The target was an iron-binding zinc finger CDGSH type domain-containing protein.

Target sequence: MSKVQIKVMDNGSFRVTGDVELIDADGNKFETKPTFSLCRCGQSQKMPFCDGNHKGKFDSCVRAAKILDEQ

Starting antibody Fv, numbered sequentially along each chain: VH: QVQLQESGAGLVKPSETLSLTCGVAGGSISGQVWSWIRQPPGKGLEWIGEIYGSRLTSYNPSLKSRVTISVDTSKSQFSLKLSSVTAADTAVYYCARIDTEEPWGNPFDYWGQGTLVTVSS VL: DIQMTQSPSILSASVGDRVTITCRASQSTASELAWYQQKPGKAPTLVIYDADDLASGVPSRFSGTESGTEFTLTISSLQPDDFATYYCQQSFEYPYTFGQGTKLEIK

Here is the predicted structure of the unmutated complex.
Amino acid sequence: MSKVQIKVMDNGSFRVTGDVELIDADGNKFETKPTFSLCRCGQSQKMPFCDGNHKGKFDSCVRAAKILDEQ
Amino acid sequence: QVQLQESGAGLVKPSETLSLTCGVAGGSISGQVWSWIRQPPGKGLEWIGEIYGSRLTSYNPSLKSRVTISVDTSKSQFSLKLSSVTAADTAVYYCARIDTEEPWGNPFDYWGQGTLVTVSS
Amino acid sequence: DIQMTQSPSILSASVGDRVTITCRASQSTASELAWYQQKPGKAPTLVIYDADDLASGVPSRFSGTESGTEFTLTISSLQPDDFATYYCQQSFEYPYTFGQGTKLEIK
């Protein structure tokens, strides 16, 4: 019903779509959009948001294990 | 392929409400972020606002008090209402979708054909 | 608001030319920069997203670059179909904003 989607982008961000609250360690809210990107590479100058610093220097392609039952 | 098409009255009187509908074909309206963008004749583009789901809206502050965007999932449509219009609201109005497949930003990958709305006495 | 300023406003060129259009942001866009092509009487179409990624179906003669807050759209060998108006757009912060446009016309 209110599921938020978080897509793990190849060589890139966590792409968030949905109605979320993003909060800091003190409980203060970040301004967010219905869809936005969070840094996965750790190098953003706009943390926690992606700023493209992953380009050409972050190599990470993750796939779900097609489901736990196939393990 | 997703297709978008605007519809509504092309002529609106000053002080009345501009009302447009965007029909969505070739894809689900659910789970996507839908937007309205306008272009005065011979001028540039202005983002009006966007909606996710039935109620998560964000509007351009320059228009915020006059704008309502809504979704009707049963008809696969979303709509724009702009109240208290003046001649400055004469423009081609586009509906569009944010592309969330490959980008980490929020570009618009599908646009409607656009519909001219003229505000005139 | 992030202001997007394009230059030049009008660019005259011939088929086969290499052309470059510039867009400057008033502050960081976190590379959330798109380029659109618009022909008269038509809706814009996406050319470049995320500053330098080519949209699906767009010819490889189009490319984008970013240096700080300055962005370019380059067409390496101009074709007749490329004469249009081009807009940059940022999506990092609300309100989303577009450049004022660059009209690319036949010399």

All structures and effects on binding described here were predicted by computation, and none was measured.

The heavy-chain change G105E left predicted binding about the same, so the starting design remained the reference, the best design so far. Heavy-chain Gly105, in CDR-H3, had made a backbone hydrogen bond to target Arg15. Glutamate instead formed a salt bridge with that arginine and a hydrogen bond to target Ser37. Meanwhile, heavy-chain Asn106 and Trp104 lost their respective bonds to those same residues, suggesting that the new side chain merely took over its neighbours' partners.

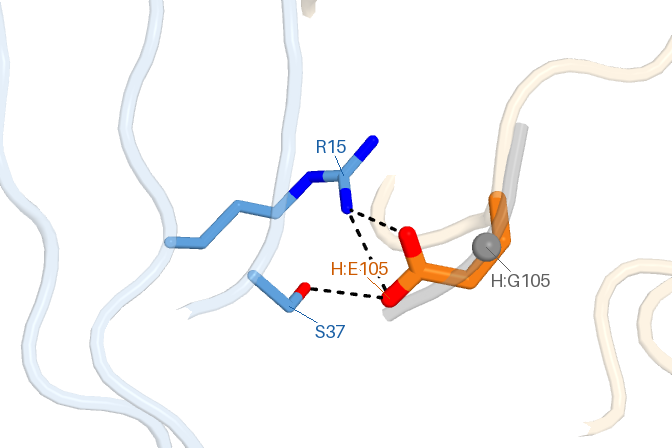
Heavy-chain G105E with target Arg15 and Ser37, showing the old side chain in gray, the new one in orange and target residues in blue. The close-ups each come from a single predicted structure, whose polar contacts are dashed; the description keeps to bonds found in a majority of the models.

Combining heavy-chain and light-chain changes in P103E/S91Q gave a predicted loss. In the reference, heavy-chain Pro103 and light-chain Ser91 made backbone hydrogen bonds to target Arg15 and Lys33, respectively. The variant could not be placed reliably on the target, so the fate of those bonds was unknown, as was the share of each change in the result.

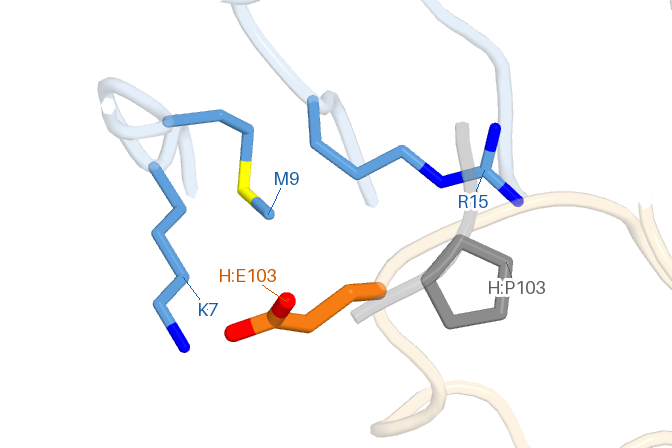
Heavy-chain P103E with target Lys7, Met9 and Arg15.

A large predicted loss followed heavy-chain I98L. The original isoleucine, at the base of CDR-H3, rested against target Thr35, whereas the leucine variant had no dependable binding geometry. These side chains are alike in size and hydrophobicity but branch at different carbons, so the position appeared sensitive to shape.

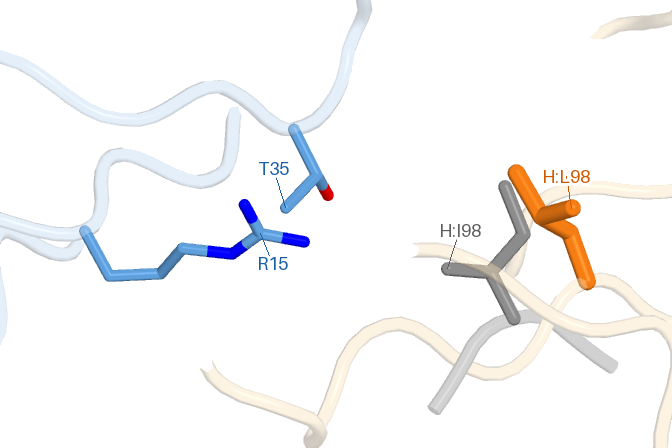
Heavy-chain I98L beside target Arg15 and Thr35.

The variant R55N/F92Q, changed in the heavy and light chains respectively, showed a predicted loss. Heavy-chain Arg55 had only grazed target Asp19, while light-chain Phe92 lay against target Lys46 and made a backbone hydrogen bond to target Lys33. Removing either the positive charge or the aromatic ring could have mattered, but the modelled complex was too uncertain to say.

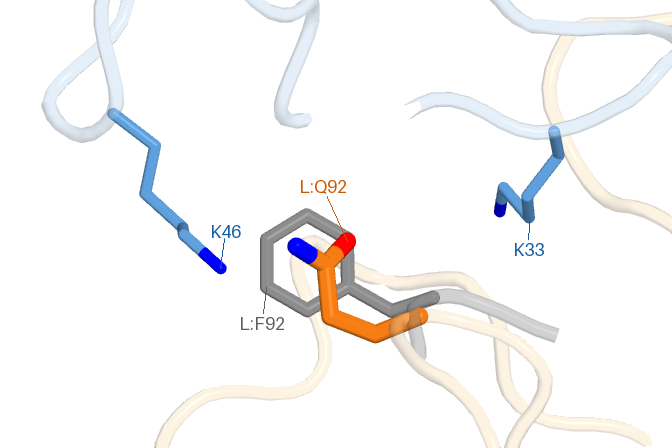
Light-chain F92Q with target Lys33 and Lys46.

Light-chain F92W, in CDR-L3, produced a predicted gain. Tryptophan preserved the backbone bond to target Lys33 and the packing against target Lys46, and it also reached target Phe49. Its larger ring system probably buried more nonpolar surface by spanning the lysine's hydrocarbon stem and the phenyl ring. This variant became the reference.

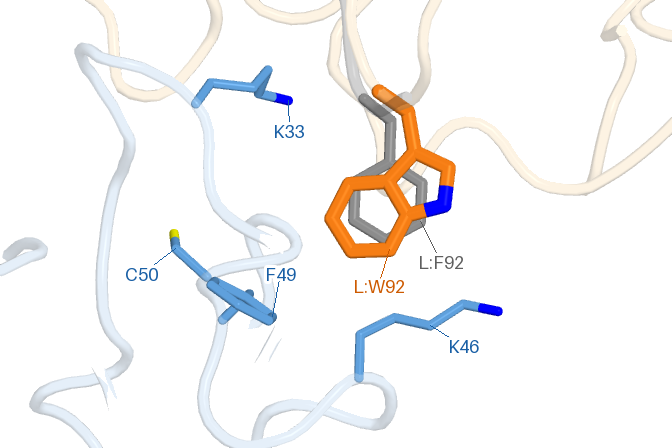
Light-chain F92W with target Lys33, Lys46, Phe49 and Cys50.

Predicted binding was essentially unchanged by T100Q/S31Y, which altered heavy-chain CDR-H3 and light-chain CDR-L1. Heavy-chain Gln100 kept the threonine's contact with target Thr35 but not that with target Arg15. Light-chain Tyr31 only brushed target Asp51, whose backbone the serine had hydrogen-bonded. Either these interactions contributed little or the changes offset each other, and neither change was kept.

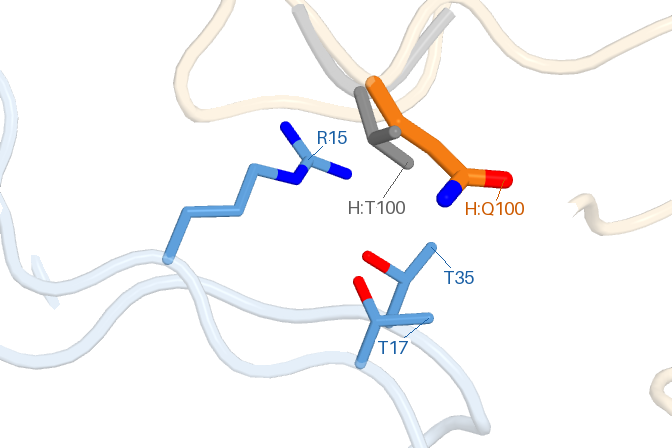
Heavy-chain T100Q near target Arg15, Thr17 and Thr35.

In CDR-H2, heavy-chain Y52P led to a predicted loss. Tyrosine had covered target Thr17, Gly18 and Pro34, but proline reached only Pro34. Heavy-chain Glu50 also came into contact with that target residue, while heavy-chain Leu56 lost it. Proline was probably too short to cover the patch, and its constrained backbone may have altered the loop.

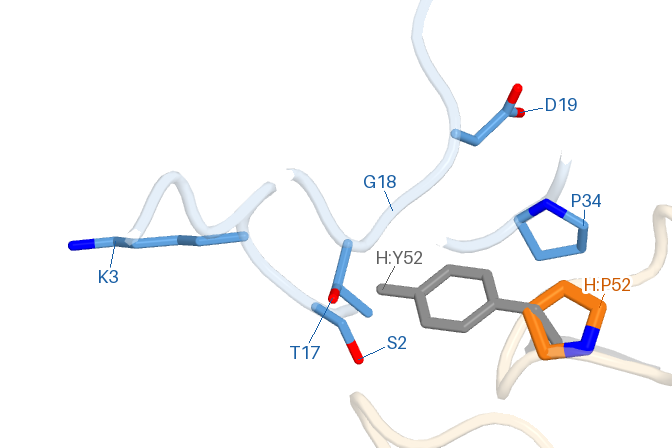
Heavy-chain Y52P with target residues including Thr17, Gly18 and Pro34.

Light-chain S31T resulted in a predicted loss. Although threonine retained a hydroxyl, it lost the serine's hydrogen bond to the backbone of target Asp51 and only skimmed target Asp51 and Gly52. Elsewhere, heavy-chain Glu101 lost its salt bridge and backbone bond to target Lys7, and heavy-chain Val33 left target Thr35. Because the Asp51 bond had also vanished in T100Q/S31Y without evident cost, this wider rearrangement seemed the likelier explanation.

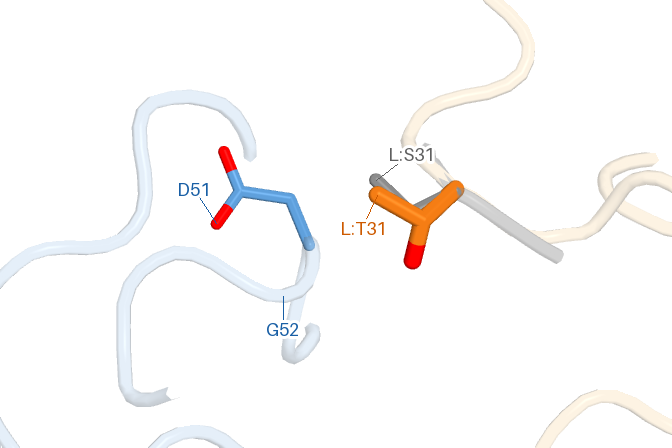
Light-chain S31T beside target Asp51 and Gly52.

For the light-chain pair S28D/D50R, the outcome was a predicted loss. Light-chain Asp28 turned a marginal contact with target Lys46 into packing and a salt bridge. Light-chain Arg50 found no stable partner, whereas the aspartate had lightly touched target Lys55. Backbone bonds to target Arg15 also shifted from heavy-chain Pro103 and Trp104 to heavy-chain Thr100 and Glu102. A positive charge near target Lys55 may have outweighed the new salt bridge, although the changes were not tested separately.

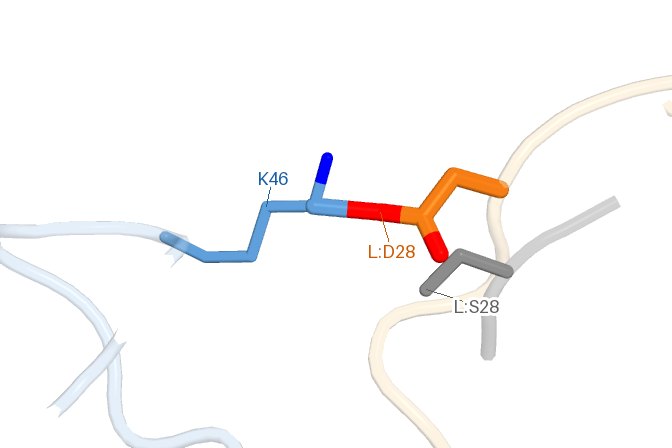
Light-chain S28D with target Lys46.

Heavy-chain Y52L made no appreciable difference to predicted binding and was not carried forward. Leucine covered target Thr17, Gly18 and Pro34, as tyrosine had. Taken with the proline result, this suggested that the position needed enough hydrophobic bulk to span the patch, with no particular need for an aromatic ring or a hydroxyl.

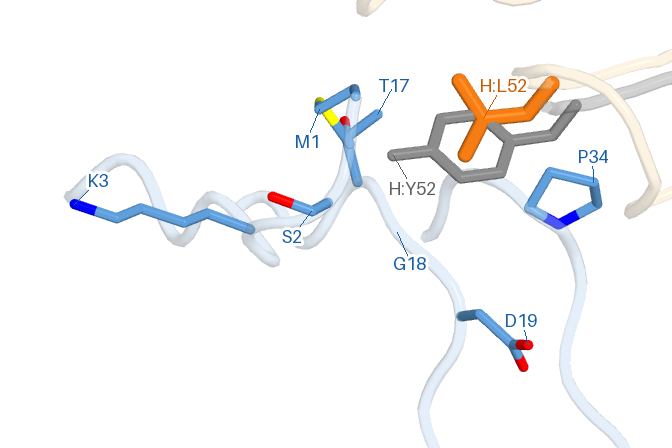
Heavy-chain Y52L with target residues including Thr17, Gly18 and Pro34.

With heavy-chain I98W came a large predicted loss. Isoleucine had fitted against target Thr35, but no trustworthy arrangement of the complex emerged with tryptophan. The bulky indole may have crowded the base of CDR-H3, though the leucine result indicated that size was not the only constraint.

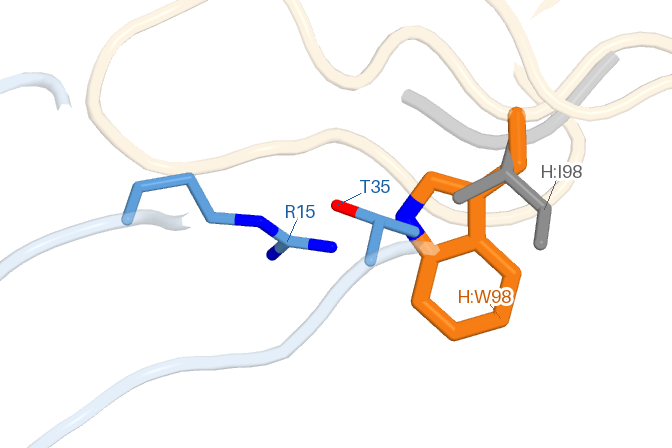
Heavy-chain I98W, overlaid on the reference pose, with target Arg15 and Thr35.

The heavy-chain and light-chain combination L56Y/S91Q brought a large predicted loss. In the reference, heavy-chain Leu56 sat against target Asp19 and Pro34, and light-chain Ser91 made a backbone bond to target Lys33. The variant's placement was too uncertain for its contacts to be read. Light-chain S91Q had now appeared in two unfavourable pairs, which cast suspicion on it without isolating its effect.

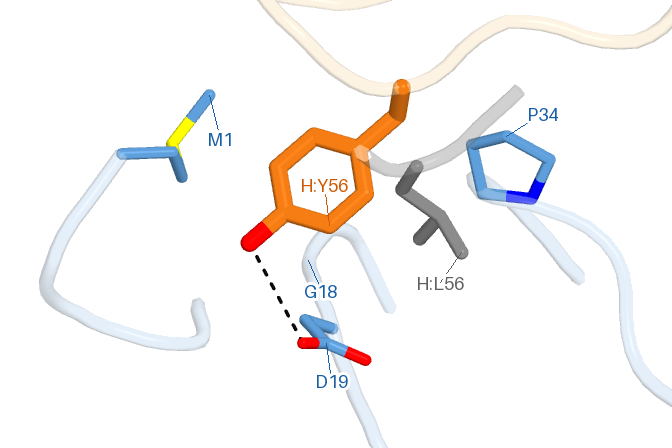
Heavy-chain L56Y near target Met1, Gly18, Asp19 and Pro34.

Changing the heavy and light chains together in I98Y/S31V caused a large predicted loss. Heavy-chain Tyr98 scarcely met target Thr35, and light-chain Val31 exchanged the serine's bond to target Asp51 for packing against target Gly52. CDR-H3 contacts were rearranged, with heavy-chain Pro103 reaching target Met9 and Ser37 while heavy-chain Glu101 released target Lys7. The result was consistent with a need for isoleucine's shape, although valine, branched like the threonine tried at light-chain position 31, may also have contributed.

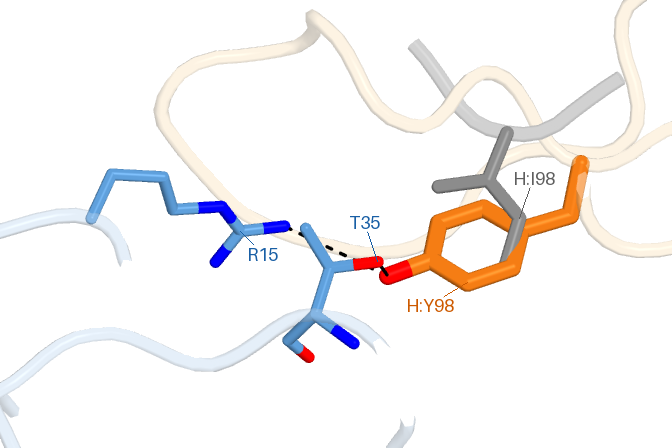
Heavy-chain I98Y beside target Arg15 and Thr35.

A predicted loss accompanied light-chain S28T in CDR-L1. Threonine packed against target Lys46, which serine had hardly reached, but the backbone bond between heavy-chain Glu101 and target Lys7 disappeared. The contacts did not reveal how these events were linked, and the closer local packing did not explain the outcome.

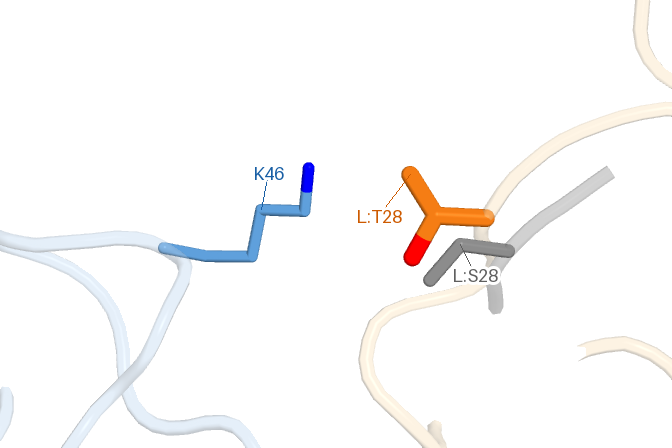
Light-chain S28T with target Lys46.

Heavy-chain G31H/I98P gave a predicted loss. In CDR-H1, histidine settled against target Ser2, which glycine had only grazed, while the proline in CDR-H3 made no lasting contact with the target. Heavy-chain Val33 also lost its hold on target Thr35. Reduced packing around that threonine plausibly outweighed the added contacts, including a hydrogen bond from light-chain Ser28 to target Lys46, but the effects of the two changes could not be separated.

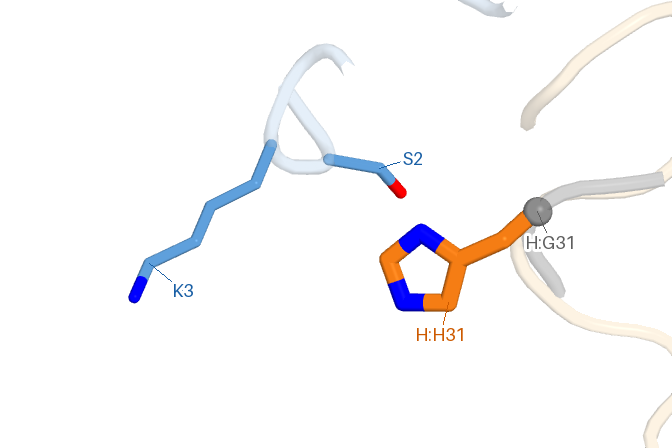
Heavy-chain G31H near target Ser2 and Lys3.

Heavy-chain G53D/P103S yielded a predicted gain. Heavy-chain Gly53 had lacked a steady partner, whereas aspartate hydrogen-bonded to both the backbone and the side chain of target Ser2. Nearby, heavy-chain Arg55 gained a salt bridge with target Asp19. Heavy-chain Ser103 kept the backbone bond to target Arg15 that proline had made. The new polar contacts lay in CDR-H2, but a more flexible CDR-H3 might also have helped, so neither change could be credited alone. Both joined light-chain F92W in the reference.

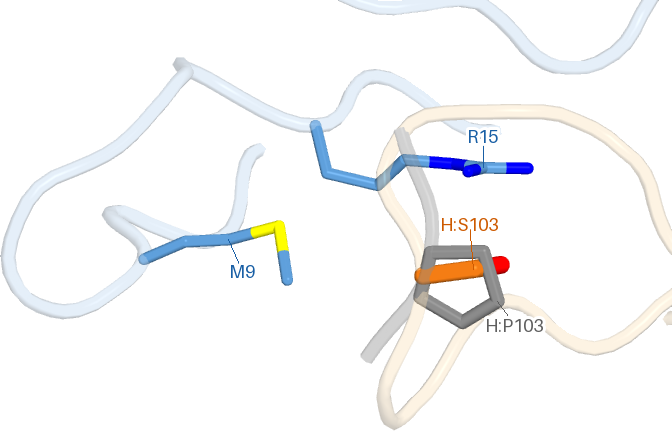
Heavy-chain P103S with target Met9 and Arg15.

At the tip of CDR-H3, heavy-chain W104F led to a predicted gain and was retained. Phenylalanine kept the backbone bonds to target Arg15 and Ser37 and the packing against target Cys50, Asp51, Gly52 and His54, giving up only the tryptophan's contact with target Lys55. The smaller ring may have fitted this loop more comfortably, although no new contact accounted for the result.

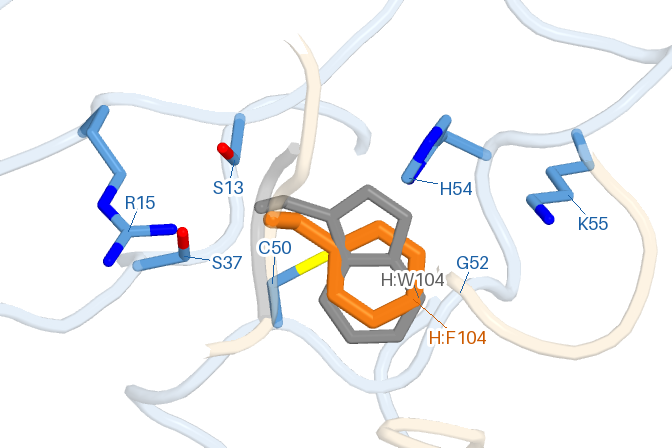
Heavy-chain W104F with target residues including Arg15, Ser37, Cys50, Gly52, His54 and Lys55.

The best design of the series combined heavy-chain G53D/P103S/W104F with light-chain F92W. It showed a large predicted gain over the start, and its interface was modelled with confidence.

Final sequences: VH: QVQLQESGAGLVKPSETLSLTCGVAGGSISGQVWSWIRQPPGKGLEWIGEIYDSRLTSYNPSLKSRVTISVDTSKSQFSLKLSSVTAADTAVYYCARIDTEESFGNPFDYWGQGTLVTVSS VL: DIQMTQSPSILSASVGDRVTITCRASQSTASELAWYQQKPGKAPTLVIYDADDLASGVPSRFSGTESGTEFTLTISSLQPDDFATYYCQQSWEYPYTFGQGTKLEIK

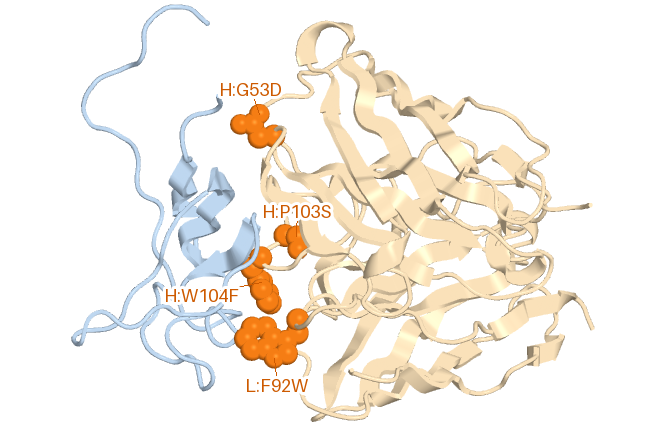
The whole final complex, with the target in pale blue, the binder in pale orange and the side chains that differ from the start as orange spheres.

Overall, the predictions favoured a binder whose CDR-H3 made backbone hydrogen bonds to target Lys7, Arg15 and Ser37, supported by closely matched nonpolar side chains. These were isoleucine at heavy-chain 98 against target Thr35, phenylalanine at heavy-chain 104 against the target loop from Cys50 to His54, and tyrosine or leucine at heavy-chain 52 across target Thr17, Gly18 and Pro34. The preferred ring size depended on the site, since light-chain 92 did best with tryptophan, which reached target Phe49.

Among polar residues, the favoured design paired heavy-chain Asp53, facing target Ser2, with heavy-chain Ser103, and it kept serine at light-chain 28 and 31. Its charges complemented those of the target: heavy-chain Arg55 met target Asp19, light-chain Glu32 met target Lys33, and light-chain Asp50, Asp52 and Asp53 gathered around target Lys55.

The predictions argued against replacing heavy-chain Ile98, placing proline at heavy-chain 52, or using threonine at light-chain 28 or 31. Glutamine at light-chain 91 or 92 and arginine at light-chain 50 were also suspect, though tested only in pairs. An added local contact generally brought no predicted benefit when it came at the expense of the existing CDR-H3 hydrogen bonds.